Antibody variants against a DUF977 family protein

The target is a DUF977 family protein from the Klebsiella/Raoultella group: MAKRTQLQKVRDVRRIIDFVKEHGRITTVQVAKMTGLSIKTARLDMQVAQRTGEIVRYGRLGLFRDLRATIDFDLANYDGRKNVGGCVENCMVEEAQM

The starting antibody Fv, with heavy (HC) and light (LC) chains each numbered sequentially: VH: QVQLVQSGAEVKKPGASVKVSCKASGYDFANYEINWMRQAPGQGLEWMGWILAFFDTTKYADKFQGRVTFTLDTSISTAYMELSRLRSDDTAVYYCARADDETQGLAYWGQGTLVTVSS VL: DVVMTQSPLSLPVTLGQPASISCRSSQSWGESILSLYLHWYLQKPGQSPQLLIYKASNRASGVPDRFSGSGSGTDFTLKISRVEAEDVGVYYCMQNLGPPYTFGQGTKLEIK

Predicted complex (target, then binder):
Amino acid sequence: MAKRTQLQKVRDVRRIIDFVKEHGRITTVQVAKMTGLSIKTARLDMQVAQRTGEIVRYGRLGLFRDLRATIDFDLANYDGRKNVGGCVENCMVEEAQM
Amino acid sequence: QVQLVQSGAEVKKPGASVKVSCKASGYDFANYEINWMRQAPGQGLEWMGWILAFFDTTKYADKFQGRVTFTLDTSISTAYMELSRLRSDDTAVYYCARADDETQGLAYWGQGTLVTVSS
Amino acid sequence: DVVMTQSPLSLPVTLGQPASISCRSSQSWGESILSLYLHWYLQKPGQSPQLLIYKASNRASGVPDRFSGSGSGTDFTLKISRVEAEDVGVYYCMQNLGPPYTFGQGTKLEIK
């Protein structure tokens, strides 16, 4: 298990939060690409980012700027989500399935 | 195994302060917030706030803002909750708890610390 | 602040009968997101609360299959298909979508 220093972890988590605030959303794949971390480590850092309360995690869809952004996402994607019957946590392949 | 072990029961007089500890083990302490709840006798659970070592940040419920302080000693993986200017209605069991990554719920709870405020 | 309102607050049940507990949030965030942060806890007499149902409908480890959760939007339900003596305690719904995290008032389940 590769270990970053605590300072490196802080920087990576801050980068995630800043990206979400600027762009509205980030996925696990985007975090891994941005930071060079494994998918597993990227997910862990996203959990820490979520715990700051500055942004919102929406299941496997990733991190969103705020609650309004999650509502807007749902509205924009209503037809797609309707086919999966509330499958936000278990079936959203586009976020993390690589 | 994640464990949260709290300090023992306390008896205090009105106007005093109390400091409850919550020693964590079995995980990377910095990466998870420690939540604090309380429960007055015969009453429900009440969230007081949390502290996250990663950014040295806290959130306090409005009801406790100004009277509660959360601190950490990361060298011994321990969180502290200090409540000042105690009143008799602060008599409660105080709990620390940590969320779980997979469930997102508060899966790990300390055993609780009874704080009794009486004259 | 999001208020979580439970009903009933007192639930006397005959052994072997079903039980149902309602939890409603004071605010709506659409159909999906609150269910990812809506959890149920059981506090047995003299014990710390324990996670029972997470994300509205998933049983925590070791929880018998007679417990089930459902709901979306603002309305959530915990059901026990056949109440057993060991189910006695206080049940709380709780949201941790964002601070302040809030619990329902609790539902005290008792055997009558």

All structures and binding outcomes here are computed, and none is confirmed by measurement.

Round 1. Problem: How does predicted affinity respond to changing HC phenylalanine 54 to aspartate and LC isoleucine 33 to valine?

Solution: It falls, so the start remains the working design. HC Phe54 in CDR-H2 rests against target Lys9, Val10, Val13 and Val48, and LC Ile33 in CDR-L1 against target Tyr58 and Thr70. The variant cannot be placed reliably. A charge probably suits the valine patch poorly, but either change could be responsible.

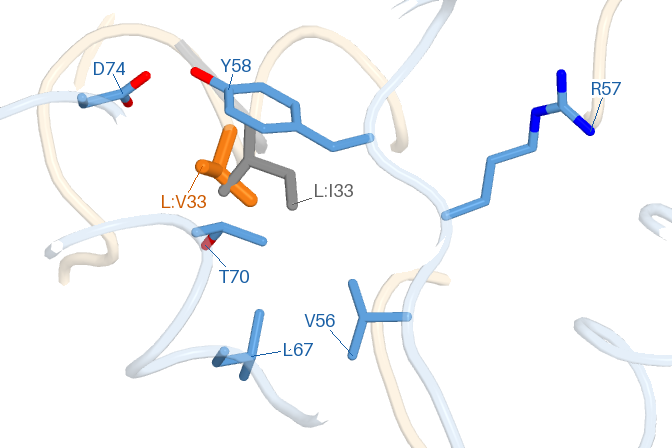
LC isoleucine 33 to valine, overlaid on the earlier pose, with the old side chain gray, the new one orange and target residues, including Tyr58 and Thr70, blue. In every panel, a dashed line is a polar contact in that particular model; the text counts only contacts that most of the models share.

Round 2. Problem: Is a variant with HC tyrosine 32 to glutamine and LC tryptophan 29 to tyrosine predicted to at least match the working design?

Solution: No, it falls short and is set aside. HC Tyr32 in CDR-H1 lies against target Arg51, and LC Trp29 in CDR-L1 against target Leu67. Reduced aromatic surface may be the cost, though the new contacts are uncertain.

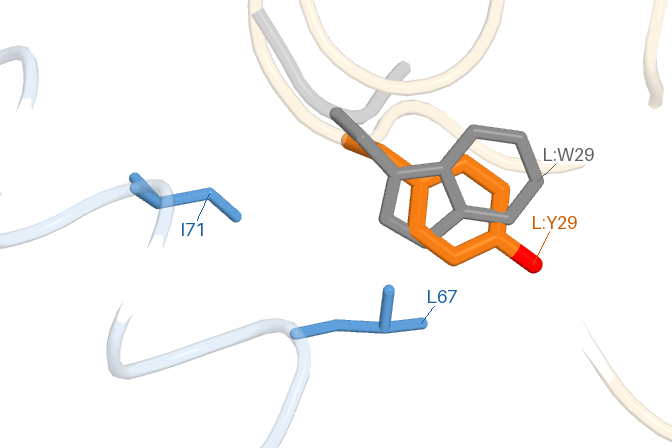
LC tryptophan 29 to tyrosine, beside target Leu67 and Ile71.

Round 3. Problem: Is predicted binding weaker or stronger with HC tryptophan 50 to serine and LC serine 32 to arginine?

Solution: Much stronger, and both changes enter the working design. In CDR-L1, LC Ser32 simply touches target Tyr58. LC Arg32 also hydrogen-bonds to it, reaches target Val88 and forms a salt bridge with target Asp74. In CDR-H2, HC Ser50 gives up tryptophan's contact with target Thr52, while HC Lys59 gains a hydrogen bond to the target Arg51 backbone. Arginine's reach and charge plausibly help, but neither change is tested alone.

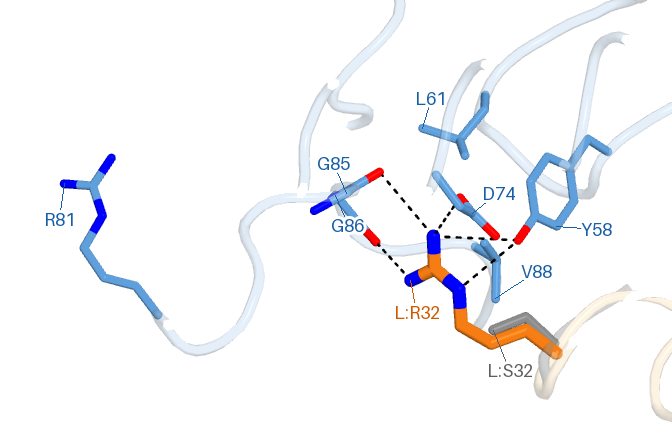
LC serine 32 to arginine, among target Tyr58, Asp74 and Val88.

Round 4. Problem: True or false: changing HC glutamate 33 to asparagine costs some predicted binding.

Solution: False; predicted binding improves, and the change is kept. HC Glu33 in CDR-H1 forms a salt bridge with target Arg51 in the starting design, but by now only grazes it. HC Asn33 hydrogen-bonds to that arginine's backbone, while HC Lys59 lets go. An amide can donate a hydrogen bond where a carboxylate cannot, which may explain the gain.

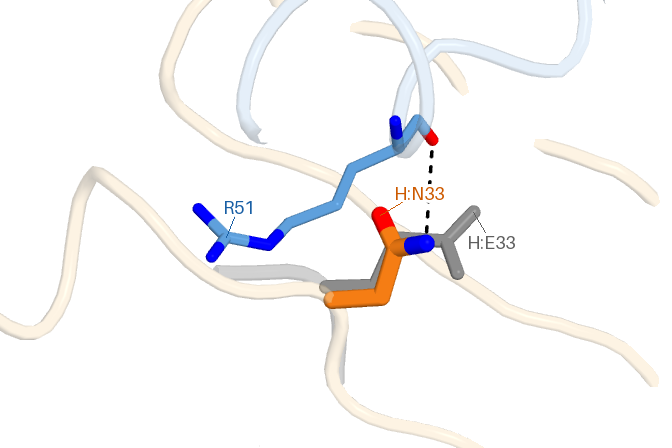
HC glutamate 33 to asparagine, beside target Arg51.

Round 5. Problem: What happens to predicted affinity on changing HC asparagine 31 to tyrosine and LC leucine 36 to methionine?

Solution: It holds about steady, and neither change is kept. HC Tyr31 in CDR-H1 retains the backbone hydrogen bond to target Arg51 and adds a bond to target Gln6. In CDR-L1, LC Met36 keeps leucine's contact with target Tyr58 but not with Val88 or Glu89, and LC Lys55 loses its salt bridge to that glutamate. Gains and losses may cancel.

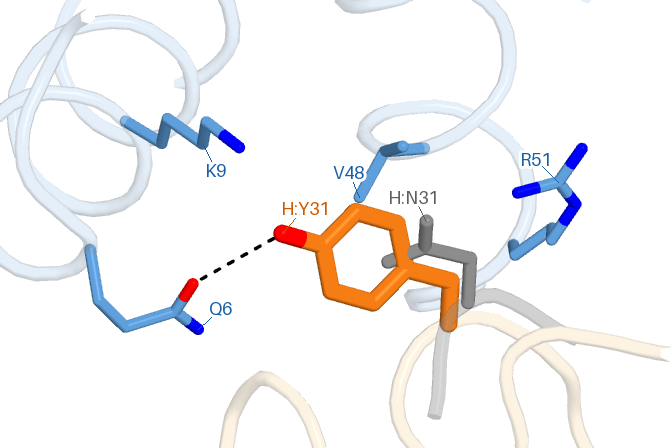
HC asparagine 31 to tyrosine, near target Gln6, Lys9 and Arg51.

Round 6. Problem: With LC arginine 32 to valine and LC leucine 36 to histidine, does predicted binding clear the bar set by the working design?

Solution: No, it falls far short, and both changes are dropped. No dependable structure emerges. Valine cannot reproduce arginine's bonds to target Tyr58 and Asp74, and the more polar histidine may fit worse than leucine against target Tyr58 and Val88.

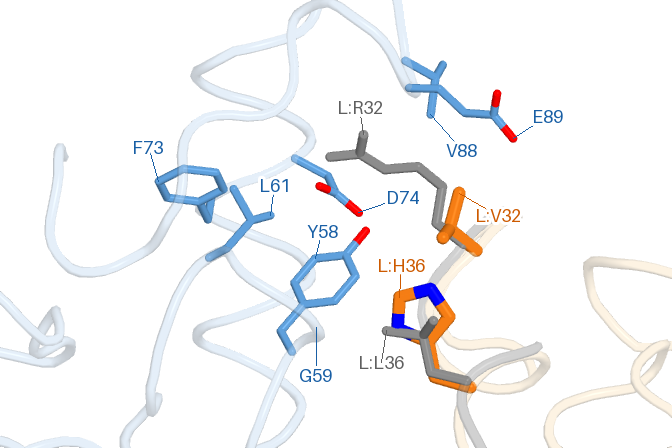
LC arginine 32 to valine and LC leucine 36 to histidine, near target Tyr58, Asp74, Val88 and Glu89.

Round 7. Problem: Weaker or stronger in prediction: the binder with HC asparagine 31 to aspartate and HC phenylalanine 54 to leucine?

Solution: Stronger, and this becomes the working design. HC Asp31 keeps the backbone bond to target Arg51 and pairs its charge with target Lys9. HC Leu54 sits against target Gln6 and Val10, giving up phenylalanine's contacts with target Lys9, Val13 and Val48. HC Tyr32 also gains a hydrogen bond to target Arg51. The salt bridge, an easier fit for leucine, or both could account for the gain.

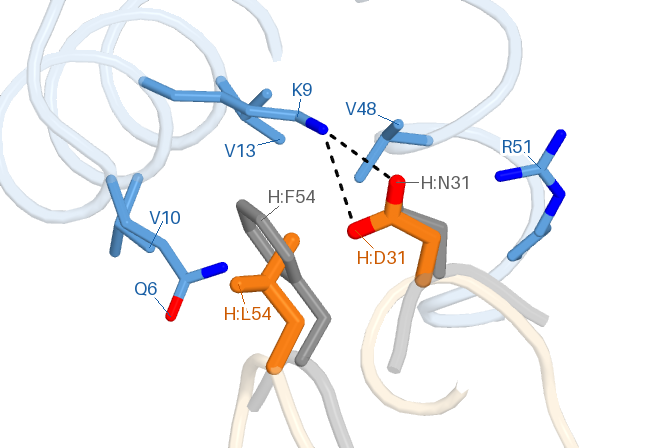
HC phenylalanine 54 to leucine and HC asparagine 31 to aspartate, near target Gln6, Lys9, Val10 and Arg51.

Round 8. Problem: True or false: changing HC aspartate 31 to asparagine is expected to weaken binding.

Solution: False; predicted binding is about the same, and HC Asp31 stays. The salt bridge to target Lys9 becomes a hydrogen bond, and the backbone bond to target Arg51 persists. The charge therefore seems dispensable, which points to HC Leu54 as the likelier source of the previous gain.

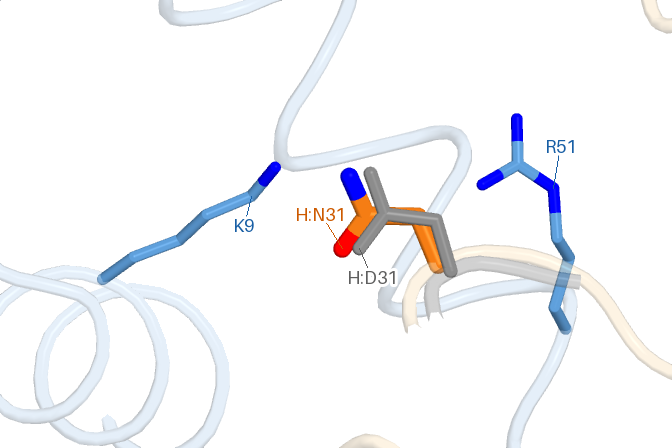
HC aspartate 31 to asparagine, beside target Lys9 and Arg51.

Round 9. Problem: What does changing LC tryptophan 29 to valine do to predicted affinity?

Solution: It stays roughly level, and the working design keeps tryptophan. The large ring spans target Leu67 and Ile71, whereas valine reaches only Ile71. LC Leu97 also loses touch with target Leu67. A smaller hydrophobic side chain apparently suffices on this helix.

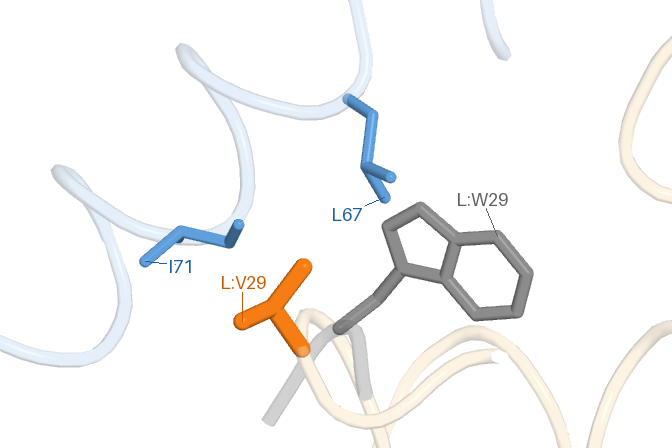
LC tryptophan 29 to valine, beside target Leu67 and Ile71.

Round 10. Problem: Is a variant with HC glutamine 104 to phenylalanine and LC tryptophan 29 to phenylalanine expected to bind at least as well as the working design?

Solution: No, it ranks lower and is not kept. In CDR-H3, HC Phe104 leans on target Gln50 but cannot make glutamine's hydrogen bond. LC Phe29 touches target Leu67 and loses Ile71. Hydrogen bonds from HC Tyr32 to target Arg51 and from LC Arg32 to the target Gly86 backbone also disappear. Since LC position 29 tolerates valine, suspicion falls on HC Phe104, though losing target Ile71 could matter too.

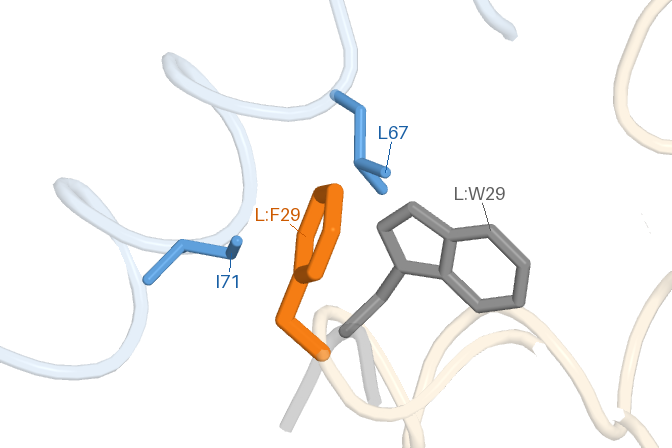
LC tryptophan 29 to phenylalanine, beside target Leu67 and Ile71.

Round 11. Problem: Does modelled binding grow weaker or stronger with HC tyrosine 32 to arginine and HC aspartate 101 to leucine?

Solution: Much weaker, so the working design stands. Both original residues engage target Arg51, HC Tyr32 through packing and a hydrogen bond, and HC Asp101 in CDR-H3 through a salt bridge. The variant's placement is uncertain, but removing a negative charge and adding a positive one probably repels that arginine.

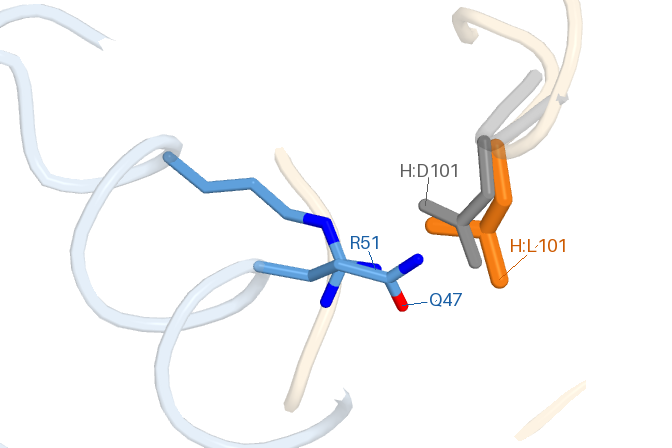
HC aspartate 101 to leucine, overlaid on the earlier pose beside target Gln47 and Arg51.

Round 12. Problem: True or false: changing HC leucine 52 to glycine and LC tyrosine 37 to histidine reduces predicted binding.

Solution: True, by a wide margin, and neither is kept. HC Leu52 in CDR-H2 nestles against target Arg51 and Thr52, and glycine has no side chain to fill that space. In CDR-L1, LC His37 preserves tyrosine's hydrogen bond to the target Arg57 backbone but loses the one to target Gln50, perhaps because it is shorter. Both losses may contribute.

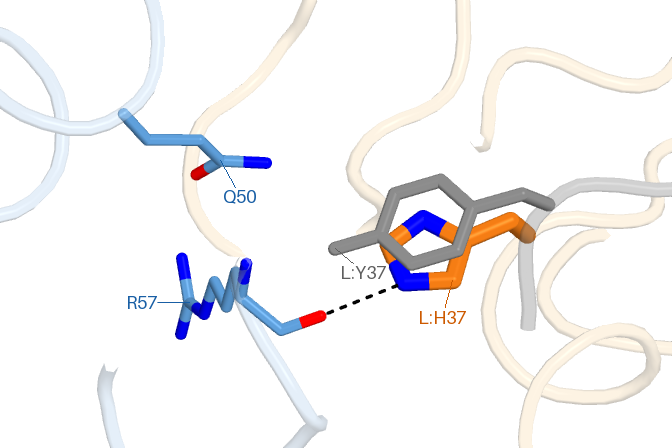
LC tyrosine 37 to histidine, beside target Gln50 and Arg57.

Round 13. Problem: Where does predicted affinity go with HC aspartate 31 to glutamine and LC arginine 32 to lysine?

Solution: It remains about level, and the working design is unchanged. HC Gln31 replaces the salt bridge to target Lys9 with a hydrogen bond. LC Lys32 lies along target Tyr58 and Val88 without arginine's bonds to target Tyr58, Asp74 and Gly86. The contacts do not explain why this costs so little; length and positive charge may be enough.

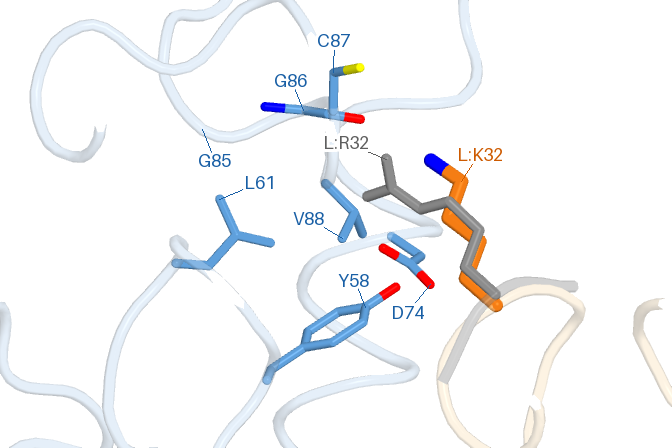
LC arginine 32 to lysine, among target Tyr58, Asp74, Gly86 and Val88.

Round 14. Problem: Does changing HC asparagine 33 to glutamate give predicted binding at least equal to the working design's?

Solution: No, it falls short, so HC Asn33 stays. Glutamate only brushes target Arg51 and loses the bond to its backbone. HC Lys59 again bonds to that backbone, but HC Tyr32 loses its hydrogen bond to the arginine. This mirrors round 4 and supports a preference for the neutral amide.

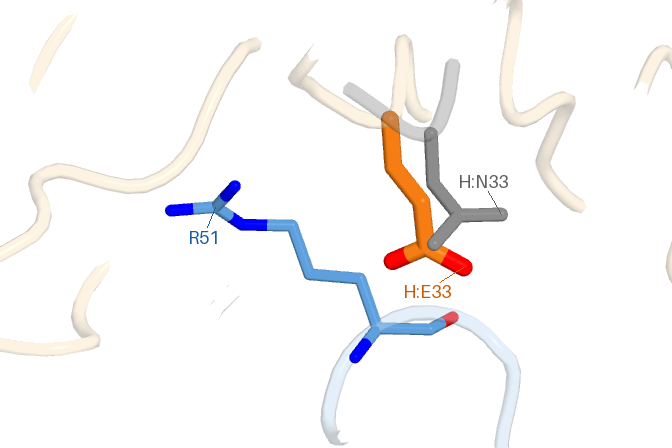
HC asparagine 33 to glutamate, beside target Arg51.

Round 15. Problem: Is the binder predicted to be weaker or stronger with HC asparagine 33 to glutamine and LC isoleucine 33 to methionine?

Solution: Much weaker, and both changes are discarded. HC Gln33 still bonds to the target Arg51 backbone, and LC Met33 keeps target Tyr58 and Thr70 while adding Val56. However, HC Tyr32 loses its bond to target Arg51, and LC Trp29 leaves target Ile71. These shifts hardly explain so large a drop; the longer side chains may crowd their neighbours.

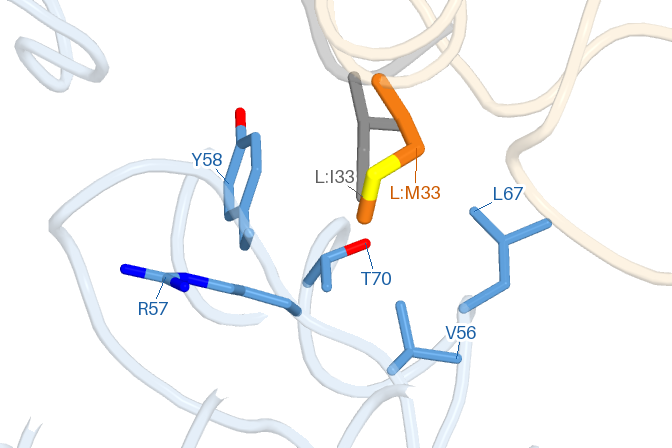
LC isoleucine 33 to methionine, near target Val56, Tyr58 and Thr70.

The best design overall, predicted to bind far better than the start, carries HC Asp31, Asn33, Ser50 and Leu54 with LC Arg32: VH: QVQLVQSGAEVKKPGASVKVSCKASGYDFADYNINWMRQAPGQGLEWMGSILALFDTTKYADKFQGRVTFTLDTSISTAYMELSRLRSDDTAVYYCARADDETQGLAYWGQGTLVTVSS VL: DVVMTQSPLSLPVTLGQPASISCRSSQSWGERILSLYLHWYLQKPGQSPQLLIYKASNRASGVPDRFSGSGSGTDFTLKISRVEAEDVGVYYCMQNLGPPYTFGQGTKLEIK

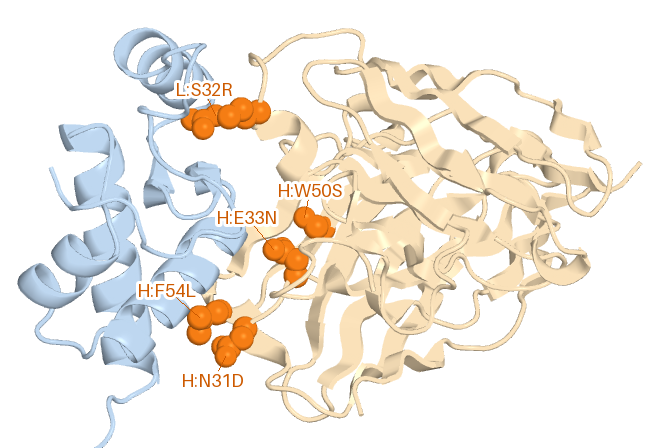
The final complex, with the target pale blue, the binder pale orange and side chains that differ from the start as orange spheres.

The predictions favor a binder that surrounds target Arg51, with a short amide at HC 33 for its backbone, tyrosine at HC 32, leucine at HC 52 and an acid at HC 101. They also favor a long, positive side chain at LC 32 near target Tyr58 and Asp74, flanked by hydrophobic LC Ile33 and Leu36. Leucine at HC 54 appears to suit the helix bearing target Val10, while HC Gln104 and LC Tyr37 supply hydrogen bonds to target Gln50. HC 31 accepts several polar residues, and LC 29 accepts valine as well as tryptophan.

The clearest thing to avoid is glutamate at HC 33. Paired changes also argue, less directly, against an acid at HC 54, added positive charge beside target Arg51, small side chains at HC 52 or LC 32, losing the hydrogen bonds to target Gln50, and lengthening HC 33 and LC 33 together.